# Mutating a nanobody against ribonuclease VapC

The target is ribonuclease VapC from the Terrabacteria group.

Target sequence: MKGLLDTSVFVAREQERPLGALPEDNAVSVITVGELRLGVLMSDDPDDRARRLATVTDVEREFEVIPIDERVVREFARLVAAARRAGRRPATTDALIAATAAAHGLTIYTQNAGFRLFASIDVVIV

Starting nanobody, numbered sequentially along the chain: QVQLVESGGGLVQAEGSLRLSCLVSGDIPSVYTLGWYRQAPGKQREFVARITSSGNIKYADSVRGRFTISKDNSKKTLYLQMGSLQPEDTAVYYCRLESYREYWGQGTQVTVSS

A model of the two together, with the target as the first chain:
Amino acid sequence: MKGLLDTSVFVAREQERPLGALPEDNAVSVITVGELRLGVLMSDDPDDRARRLATVTDVEREFEVIPIDERVVREFARLVAAARRAGRRPATTDALIAATAAAHGLTIYTQNAGFRLFASIDVVIV
Amino acid sequence: QVQLVESGGGLVQAEGSLRLSCLVSGDIPSVYTLGWYRQAPGKQREFVARITSSGNIKYADSVRGRFTISKDNSKKTLYLQMGSLQPEDTAVYYCRLESYREYWGQGTQVTVSS
């Protein structure tokens, strides 16, 4: 089983917080890389900035990074439309990560239970 | 999920003092930055002060020497002690937490009369 690890997994690892079991084969969305890089740029504490830089550097080295392509955009539109019809307004970055999982048949591994909002996406809380 | 609730705002005379509080609740990350921002009518929101989880502090030049930021970890509360208040400090004051994502409170009004 191949997993898509969302941003919260790497934040937990960086902060040395507990994580549940992850599959042996994992990928990340380019959106997660973007969120981690934004975190480096927004940190003005030198120790936090260095820690965040190490995190994104490790992620880019360790994992296949899946881009946003036309398949992902179609899934994004579908997932967000369904959520809005149900009265929900998911964060755009979470919706793009969920769309990446949908387009590639991946299970999302996350500490963010909000991903369960997306219909037809397999989500494992870790 | 993190929630922020500010309190302590009000009307105060120039040269007076006021203490703002921000109660932080929810799944608080172990590494974060907490801060205060303010927005006067017709102006952009501006930085006031911030404190990191490791204790590093920064102030905007306009408040340095007059304002003191602090936190009480046991009470999960961020404070802003404001002294030597001037009419130009009149604004809505917002609490912010950042740990990759941003969380904002609803704000508390501070009005300084001359």

All structures and binding outcomes here are computed, and none has been tested by experiment.

## T52S/Y100F

Is predicted binding lower or higher after T52S/Y100F? Much lower, and the variant has no reliable modeled pose. In the starting binder, T52 in CDR2 hydrogen-bonds to and rests against target D45. Y100 in CDR3 nestles among target V11, E14, L36, G39 and R52 and hydrogen-bonds to E14. The mutations remove a methyl group and a hydroxyl, respectively, and either loss could matter.

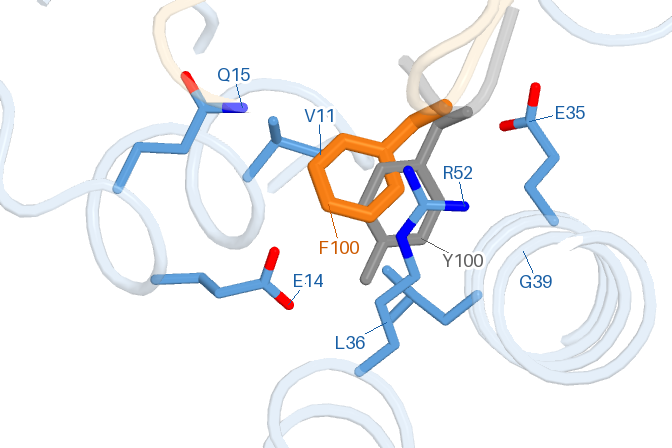
Y100F overlaid on the earlier pose near target V11, E14, L36 and R52, with the old side chain gray, the new one orange and target residues blue. Each close-up shows one of several predicted models, with close polar atoms joined by dashes; some don't hold up in repeat predictions, and the text doesn't count them.

## P29A/S54D

Imagine the starting binder with only P29A/S54D. How would its predicted affinity compare? It is far lower, with no dependable pose. Binder P29 in CDR1 only grazes target Q15, while S54 in CDR2 hydrogen-bonds to target D45. An aspartate there may repel D45, though losing the rigid proline could also contribute.

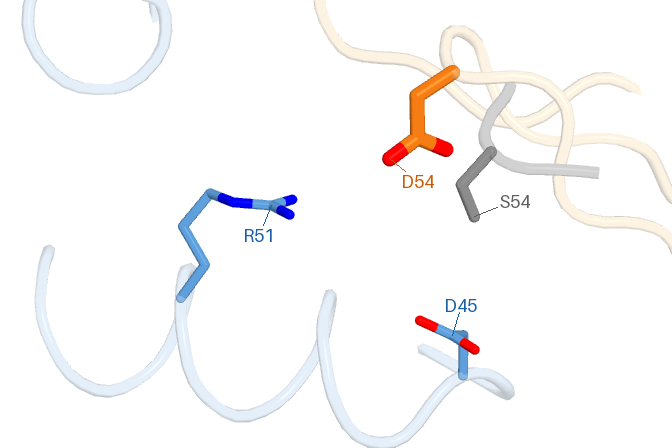
S54D beside target D45 and R51.

## P29L

What does P29L do to predicted affinity? It rises. Where proline brushed target Q15, leucine lies against target Q111, and the binder shifts. Its S30 and Y32 gain contact with target V11, and Y32 also meets R52, while S30, V31 and S99 lose some interactions with Q15. The gain may come from the new packing or from freeing the CDR1 backbone. P29L is carried forward.

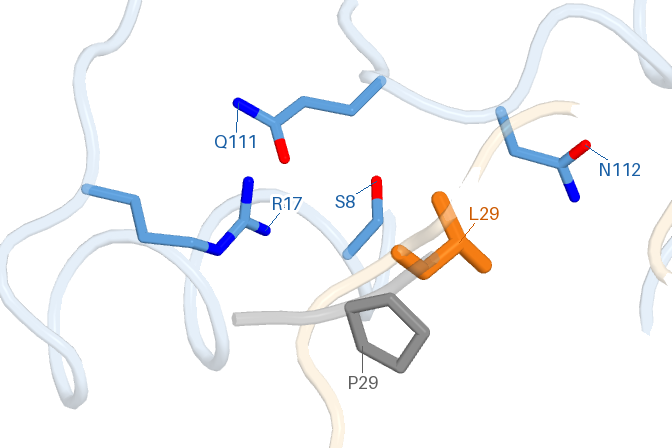
P29L near target Q111 and N112, with the old binder overlaid on the new pose.

## L29S/T52V

Is predicted binding preserved with L29S/T52V? It is preserved and improved. Binder S29 gives up leucine's contact with target Q111 and finds no steady partner. T52, which by now only skims target D48, becomes a similarly sized but nonpolar valine that packs against D45.

The pose moves again. Binder S30 and Y32 leave target V11 for Q15, V31 loses its backbone bond to Q15, and Y100 regains its hydrogen bond to E14. Neither mutation can take sole credit, but a leucine at 29 is evidently dispensable. Both are kept.

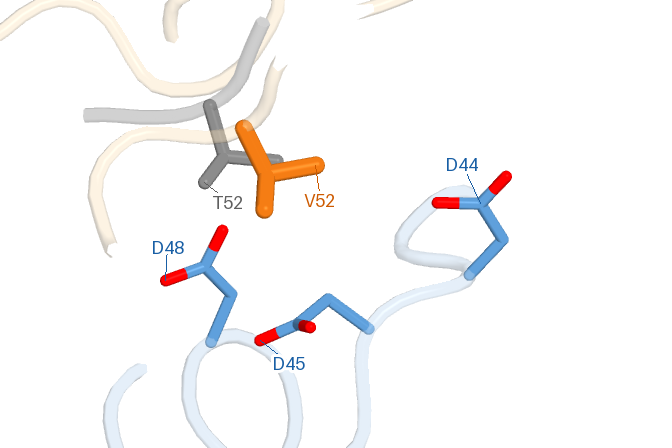
T52V beside target D44, D45 and D48.

## V31Y

Could V31Y give the binder a tighter predicted hold? Yes, the modeled hold is tighter. Binder V31 in CDR1 has only a glancing contact with target Q15, tyrosine makes no steady contact, and binder N56 loses its hydrogen bond to target D45. The contacts do not explain the gain. The best design so far now carries S29, Y31 and V52.

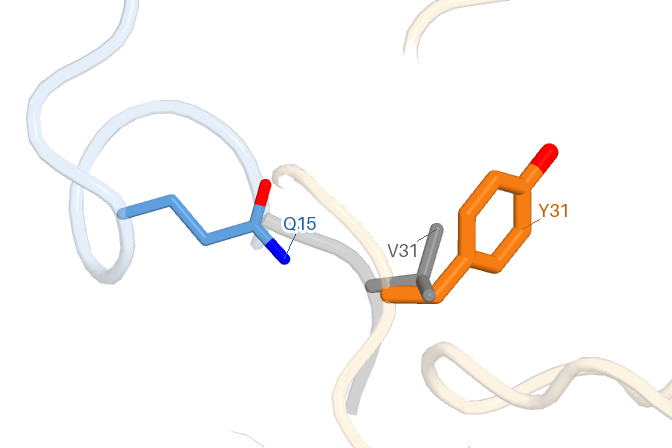
V31Y near target Q15.

## Y100F

Is predicted binding worse or better with Y100F alone? Far worse. Phenylalanine lacks the hydroxyl that bonds to target E14. The ring keeps V11 but leaves L36, G39 and R52 for T7 and E35. As the pose shifts, binder S30 loses target Q15 and Y32 loses D48, although N56 recovers its bond to D45. The hydroxyl probably helps fix the ring, and the binder with it, in place. The tyrosine stays.

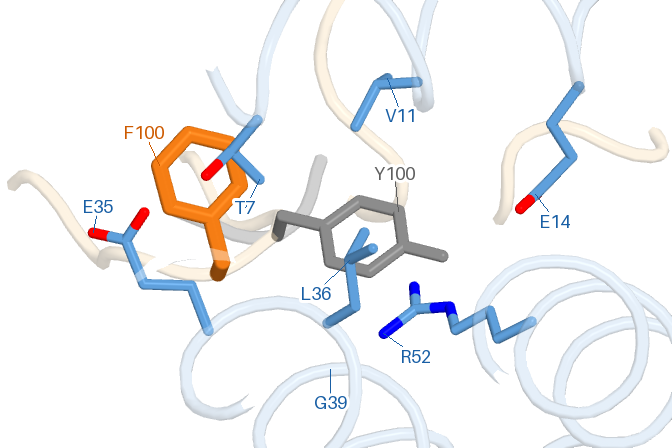
Y100F among target T7, V11, E14, E35, L36, G39 and R52.

## S30R/S53G

Does S30R/S53G lower or raise predicted binding? It lowers it sharply, leaving no convincing pose. In the best design so far, the backbone of S30 in CDR1 hydrogen-bonds to target Q15, and S53 in CDR2 bonds to target D48. Arginine adds bulk and charge, while glycine removes a side chain and loosens the loop. Their effects cannot be separated here, and neither is kept.

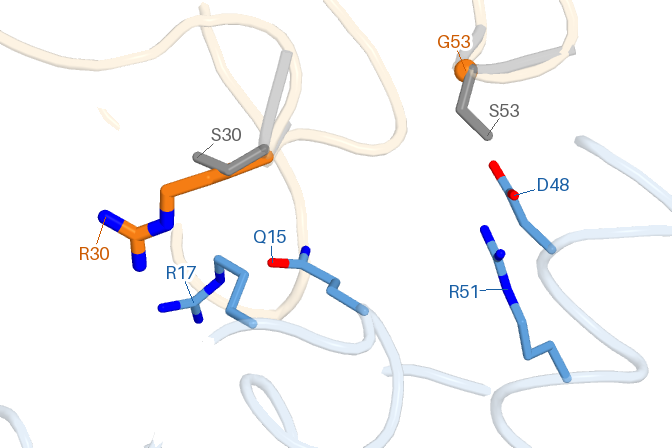
S30R/S53G overlaid on the earlier pose near target Q15, R17, D48 and R51.

## R50V

Suppose the best design so far changes only by R50V. How would its affinity compare? It is predicted to be much lower, and the complex cannot be modeled with confidence. Binder R50 in CDR2 forms a salt bridge with target D44. Valine is short and uncharged, so the likely cost is the loss of that pairing on an acidic target loop. The arginine is retained.

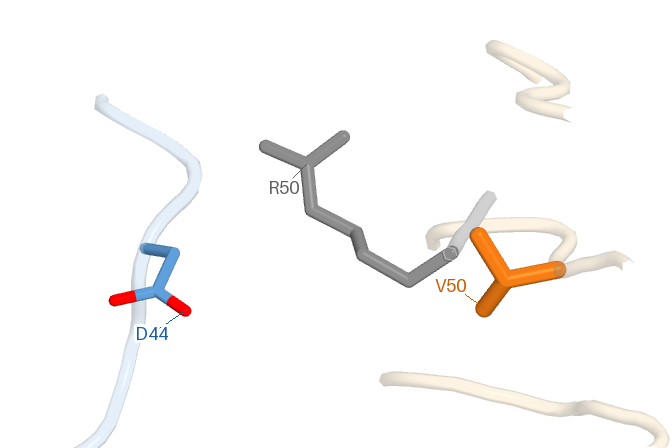
R50V near target D44.

## E98R

How does predicted affinity respond to E98R? It falls steeply, and no trustworthy pose emerges. Binder E98 in CDR3 forms a salt bridge with target R52. Reversing its charge would replace attraction with repulsion, next to a residue that binder Y32 and Y100 also lean on. That plausibly accounts for the drop, and E98 remains.

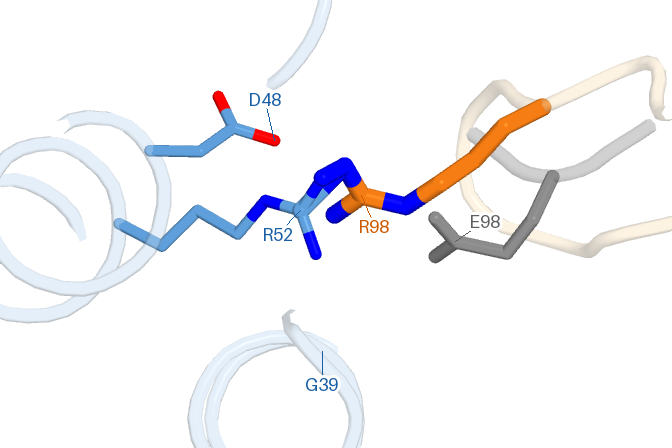
E98R near target G39, D48 and R52.

## S54N

Does predicted binding survive S54N intact? No, it is reduced. Binder S54 now only brushes target D45, whereas the longer asparagine hydrogen-bonds to it. Binder N56 also bonds to D45, V52 reaches D48 and Y32 packs on E14. In exchange, S53 and Y32 lose their contacts with target D48. The trade seems unfavorable, so an added hydrogen bond need not mean a better design. S54 is kept.

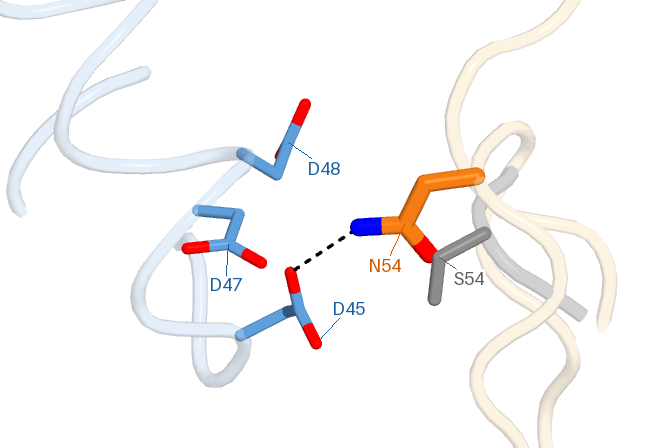
S54N beside target D45, D47 and D48.

## Y32F/R101D

Could Y32F/R101D tighten the modeled grip? No, it is far looser, with no reliable pose. Binder Y32 in CDR1 hydrogen-bonds to target E14 and lies against Q15, D48 and R52. R101 in CDR3 forms salt bridges with target E35 and D94. Phenylalanine cannot make the E14 bond, and aspartate would bring negative charge to an acidic site. Either could do harm, and both are discarded.

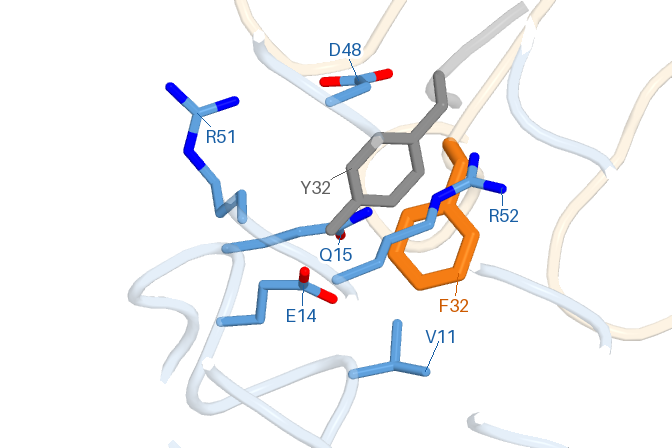
Y32F among target E14, Q15, D48 and R52.

## S30K

Is predicted binding worse or better with S30K? Neither; it is about the same. Binder K30 makes the same backbone hydrogen bond to target Q15 as serine, which probably explains why the side chain can change. This tolerance for a long, positive residue hints that glycine was the larger problem in S30R/S53G, although lysine is not arginine. The best design so far keeps S30.

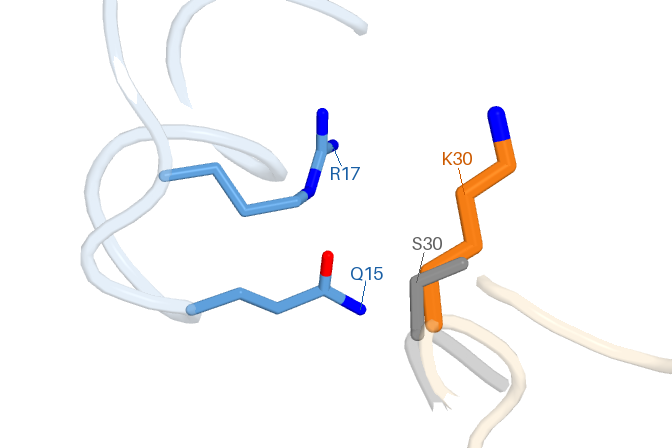
S30K near target Q15 and R17.

## S53R

Is modeled binding lower or higher after S53R? It is essentially unchanged. Binder S53 hydrogen-bonds to target D48, while arginine packs against target Q15 instead. The D48 bond therefore looks replaceable, and its loss alone may not explain the declines with S53G or S54N in the variant. With nothing gained, S53 stays.

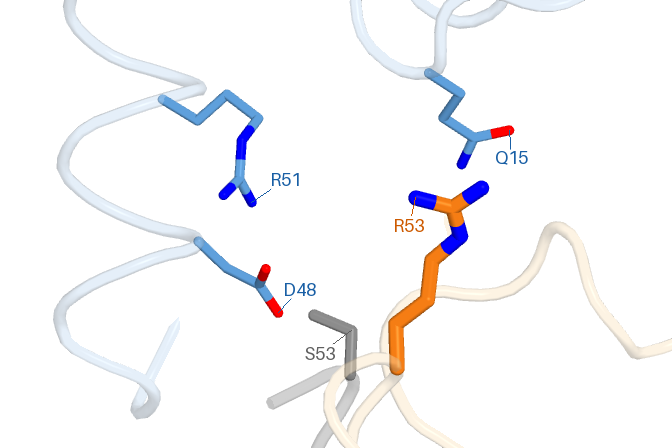
S53R near target Q15, D48 and R51.

## Y100S

Picture the best design so far with just Y100S. How would its predicted affinity compare? It is far lower, and the binder finds no dependable position. Serine has a hydroxyl, but is probably too short to reach target E14 or fill the space among V11, L36, G39 and R52. Together with Y100F, this suggests that both the ring and its polar tip matter. The mutation is dropped.

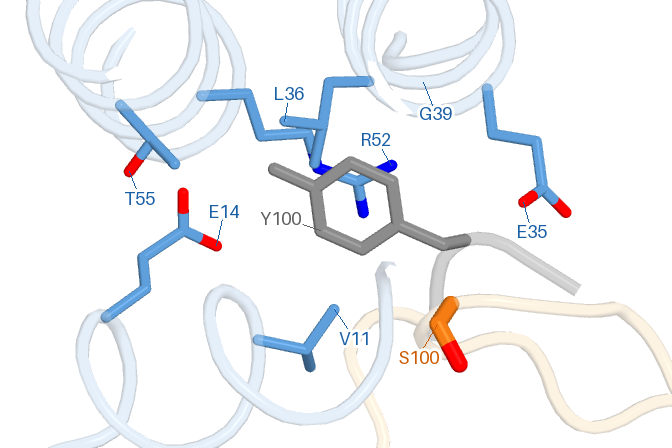
Y100S overlaid on the earlier pose among target V11, E14, L36, G39 and R52.

## Y100W

What happens to predicted affinity with Y100W? It falls a long way. Like phenylalanine, tryptophan packs against target T7, V11 and E35, and it hydrogen-bonds to E35 in place of E14. The binder shifts: S30 loses target Q15 and Y32 loses D48, despite Y32 gaining V11 and N56 gaining D45. A larger ring with a differently placed donor apparently cannot reproduce tyrosine's fit, so Y100 remains.

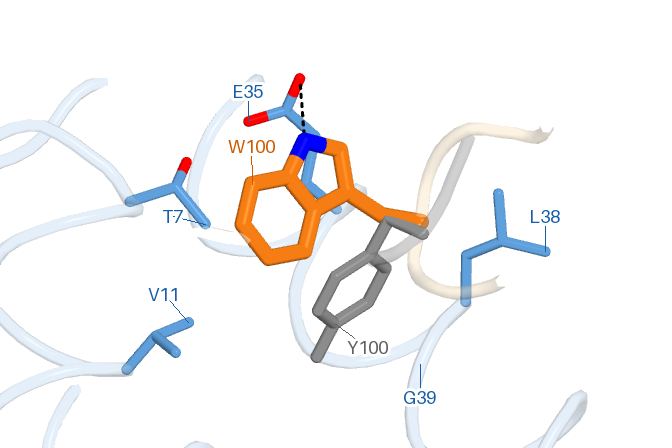
Y100W near target T7, V11 and E35, with the old binder overlaid on the new pose.

## V52Y

Is predicted binding maintained with V52Y? No, it is weaker. Tyrosine keeps valine's packing on target D45, and also rests against and hydrogen-bonds to D44. Meanwhile, binder S53 loses its bond to target D48. The bulky ring may unsettle CDR2, but the contacts alone do not clearly explain the decline. V52 is retained.

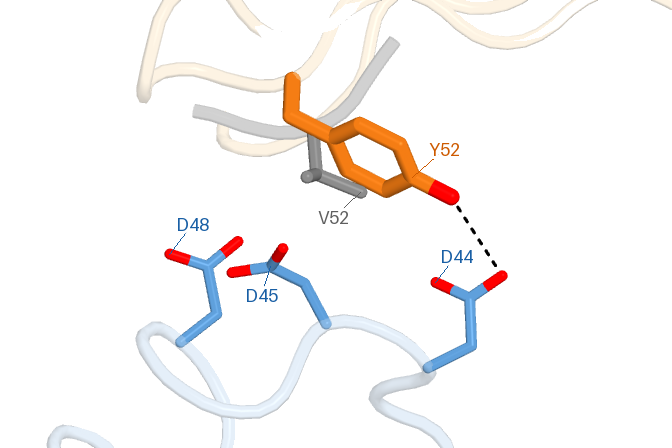
V52Y beside target D44, D45 and D48.

## R101P

Might R101P strengthen the predicted hold? No, it weakens greatly, and the pose becomes uncertain. Proline cannot replace the salt bridges from binder R101 to target E35 and D94, and it constrains the CDR3 backbone. This single mutation shows that the position is sensitive, though lost charge and altered loop shape could both be responsible. R101 stays.

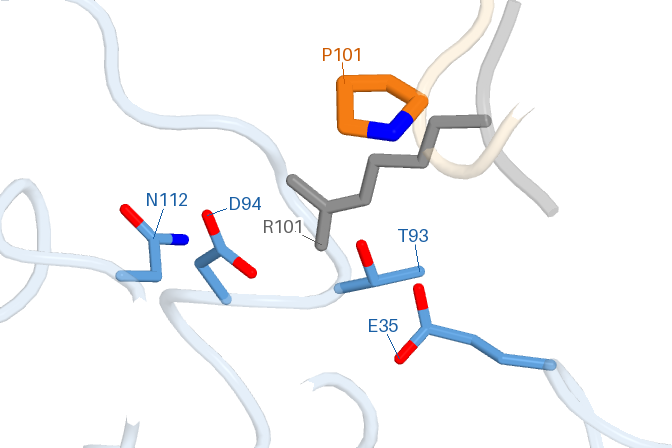
R101P overlaid on the earlier pose near target E35, T93, D94 and N112.

## S54I/R101Y

Is computed binding worse or better with S54I/R101Y? Much worse, with no credible pose. Isoleucine puts a branched, nonpolar group where binder S54 skims target D45, and tyrosine removes the positive charge that R101 offers target E35 and D94. Every variant lacking R101 fares badly, which points to that loss, but S54I may contribute. Neither is kept.

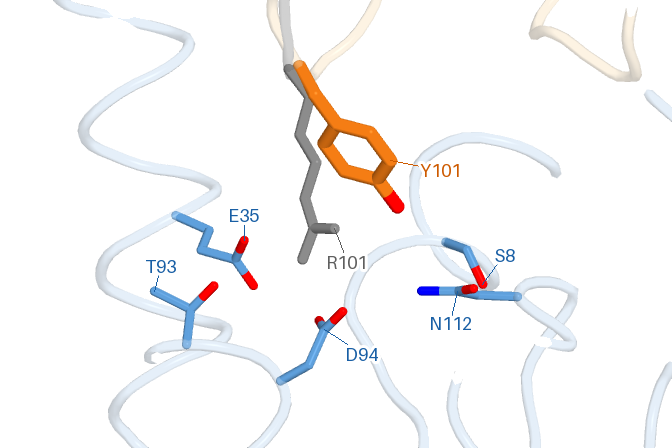
R101Y overlaid on the earlier pose near target E35, T93, D94 and N112.

## The resulting design

The best design overall is P29S/V31Y/T52V. It is predicted to bind far better than the starting nanobody, and its modeled interface is moderately confident.

Final sequence: QVQLVESGGGLVQAEGSLRLSCLVSGDISSYYTLGWYRQAPGKQREFVARIVSSGNIKYADSVRGRFTISKDNSKKTLYLQMGSLQPEDTAVYYCRLESYREYWGQGTQVTVSS

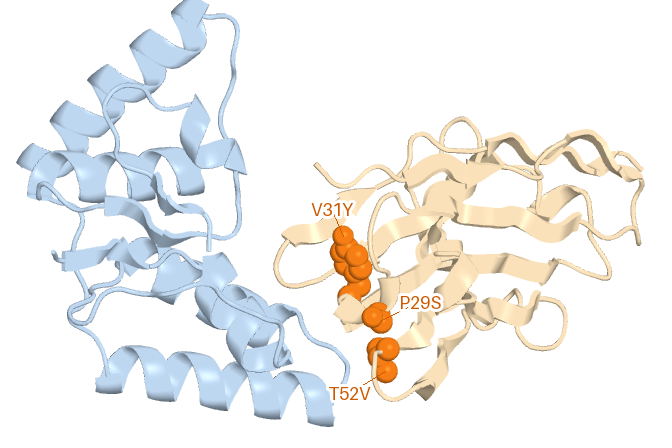
The final complex, with the target pale blue, the binder pale orange and side chains that differ from the start as orange spheres.

## What VapC wants from a binder

The predictions favor tyrosine at binder position 100, with its ring among target V11, L36, G39 and R52 and its hydroxyl on E14. They also favor complementary charges: binder R50 for target D44, E98 for R52, and R101 for E35 and D94. Binder Y32 contacts target E14, Q15, D48 and R52, and S99 bonds to Q15, though neither is tested alone.

In CDR2, the models prefer a compact valine at 52 against target D45 and serine at 54. Position 53 accepts serine or arginine, and position 30, which bonds through its backbone, accepts serine or lysine. The improvements come from mutations at 29, 31 and 52, even though S29 and Y31 have no steady target contact.

The predictions argue against replacing Y100, even with another aromatic residue, against removing or reversing the paired charges, and against enlarging 52 or 54 merely to add contacts.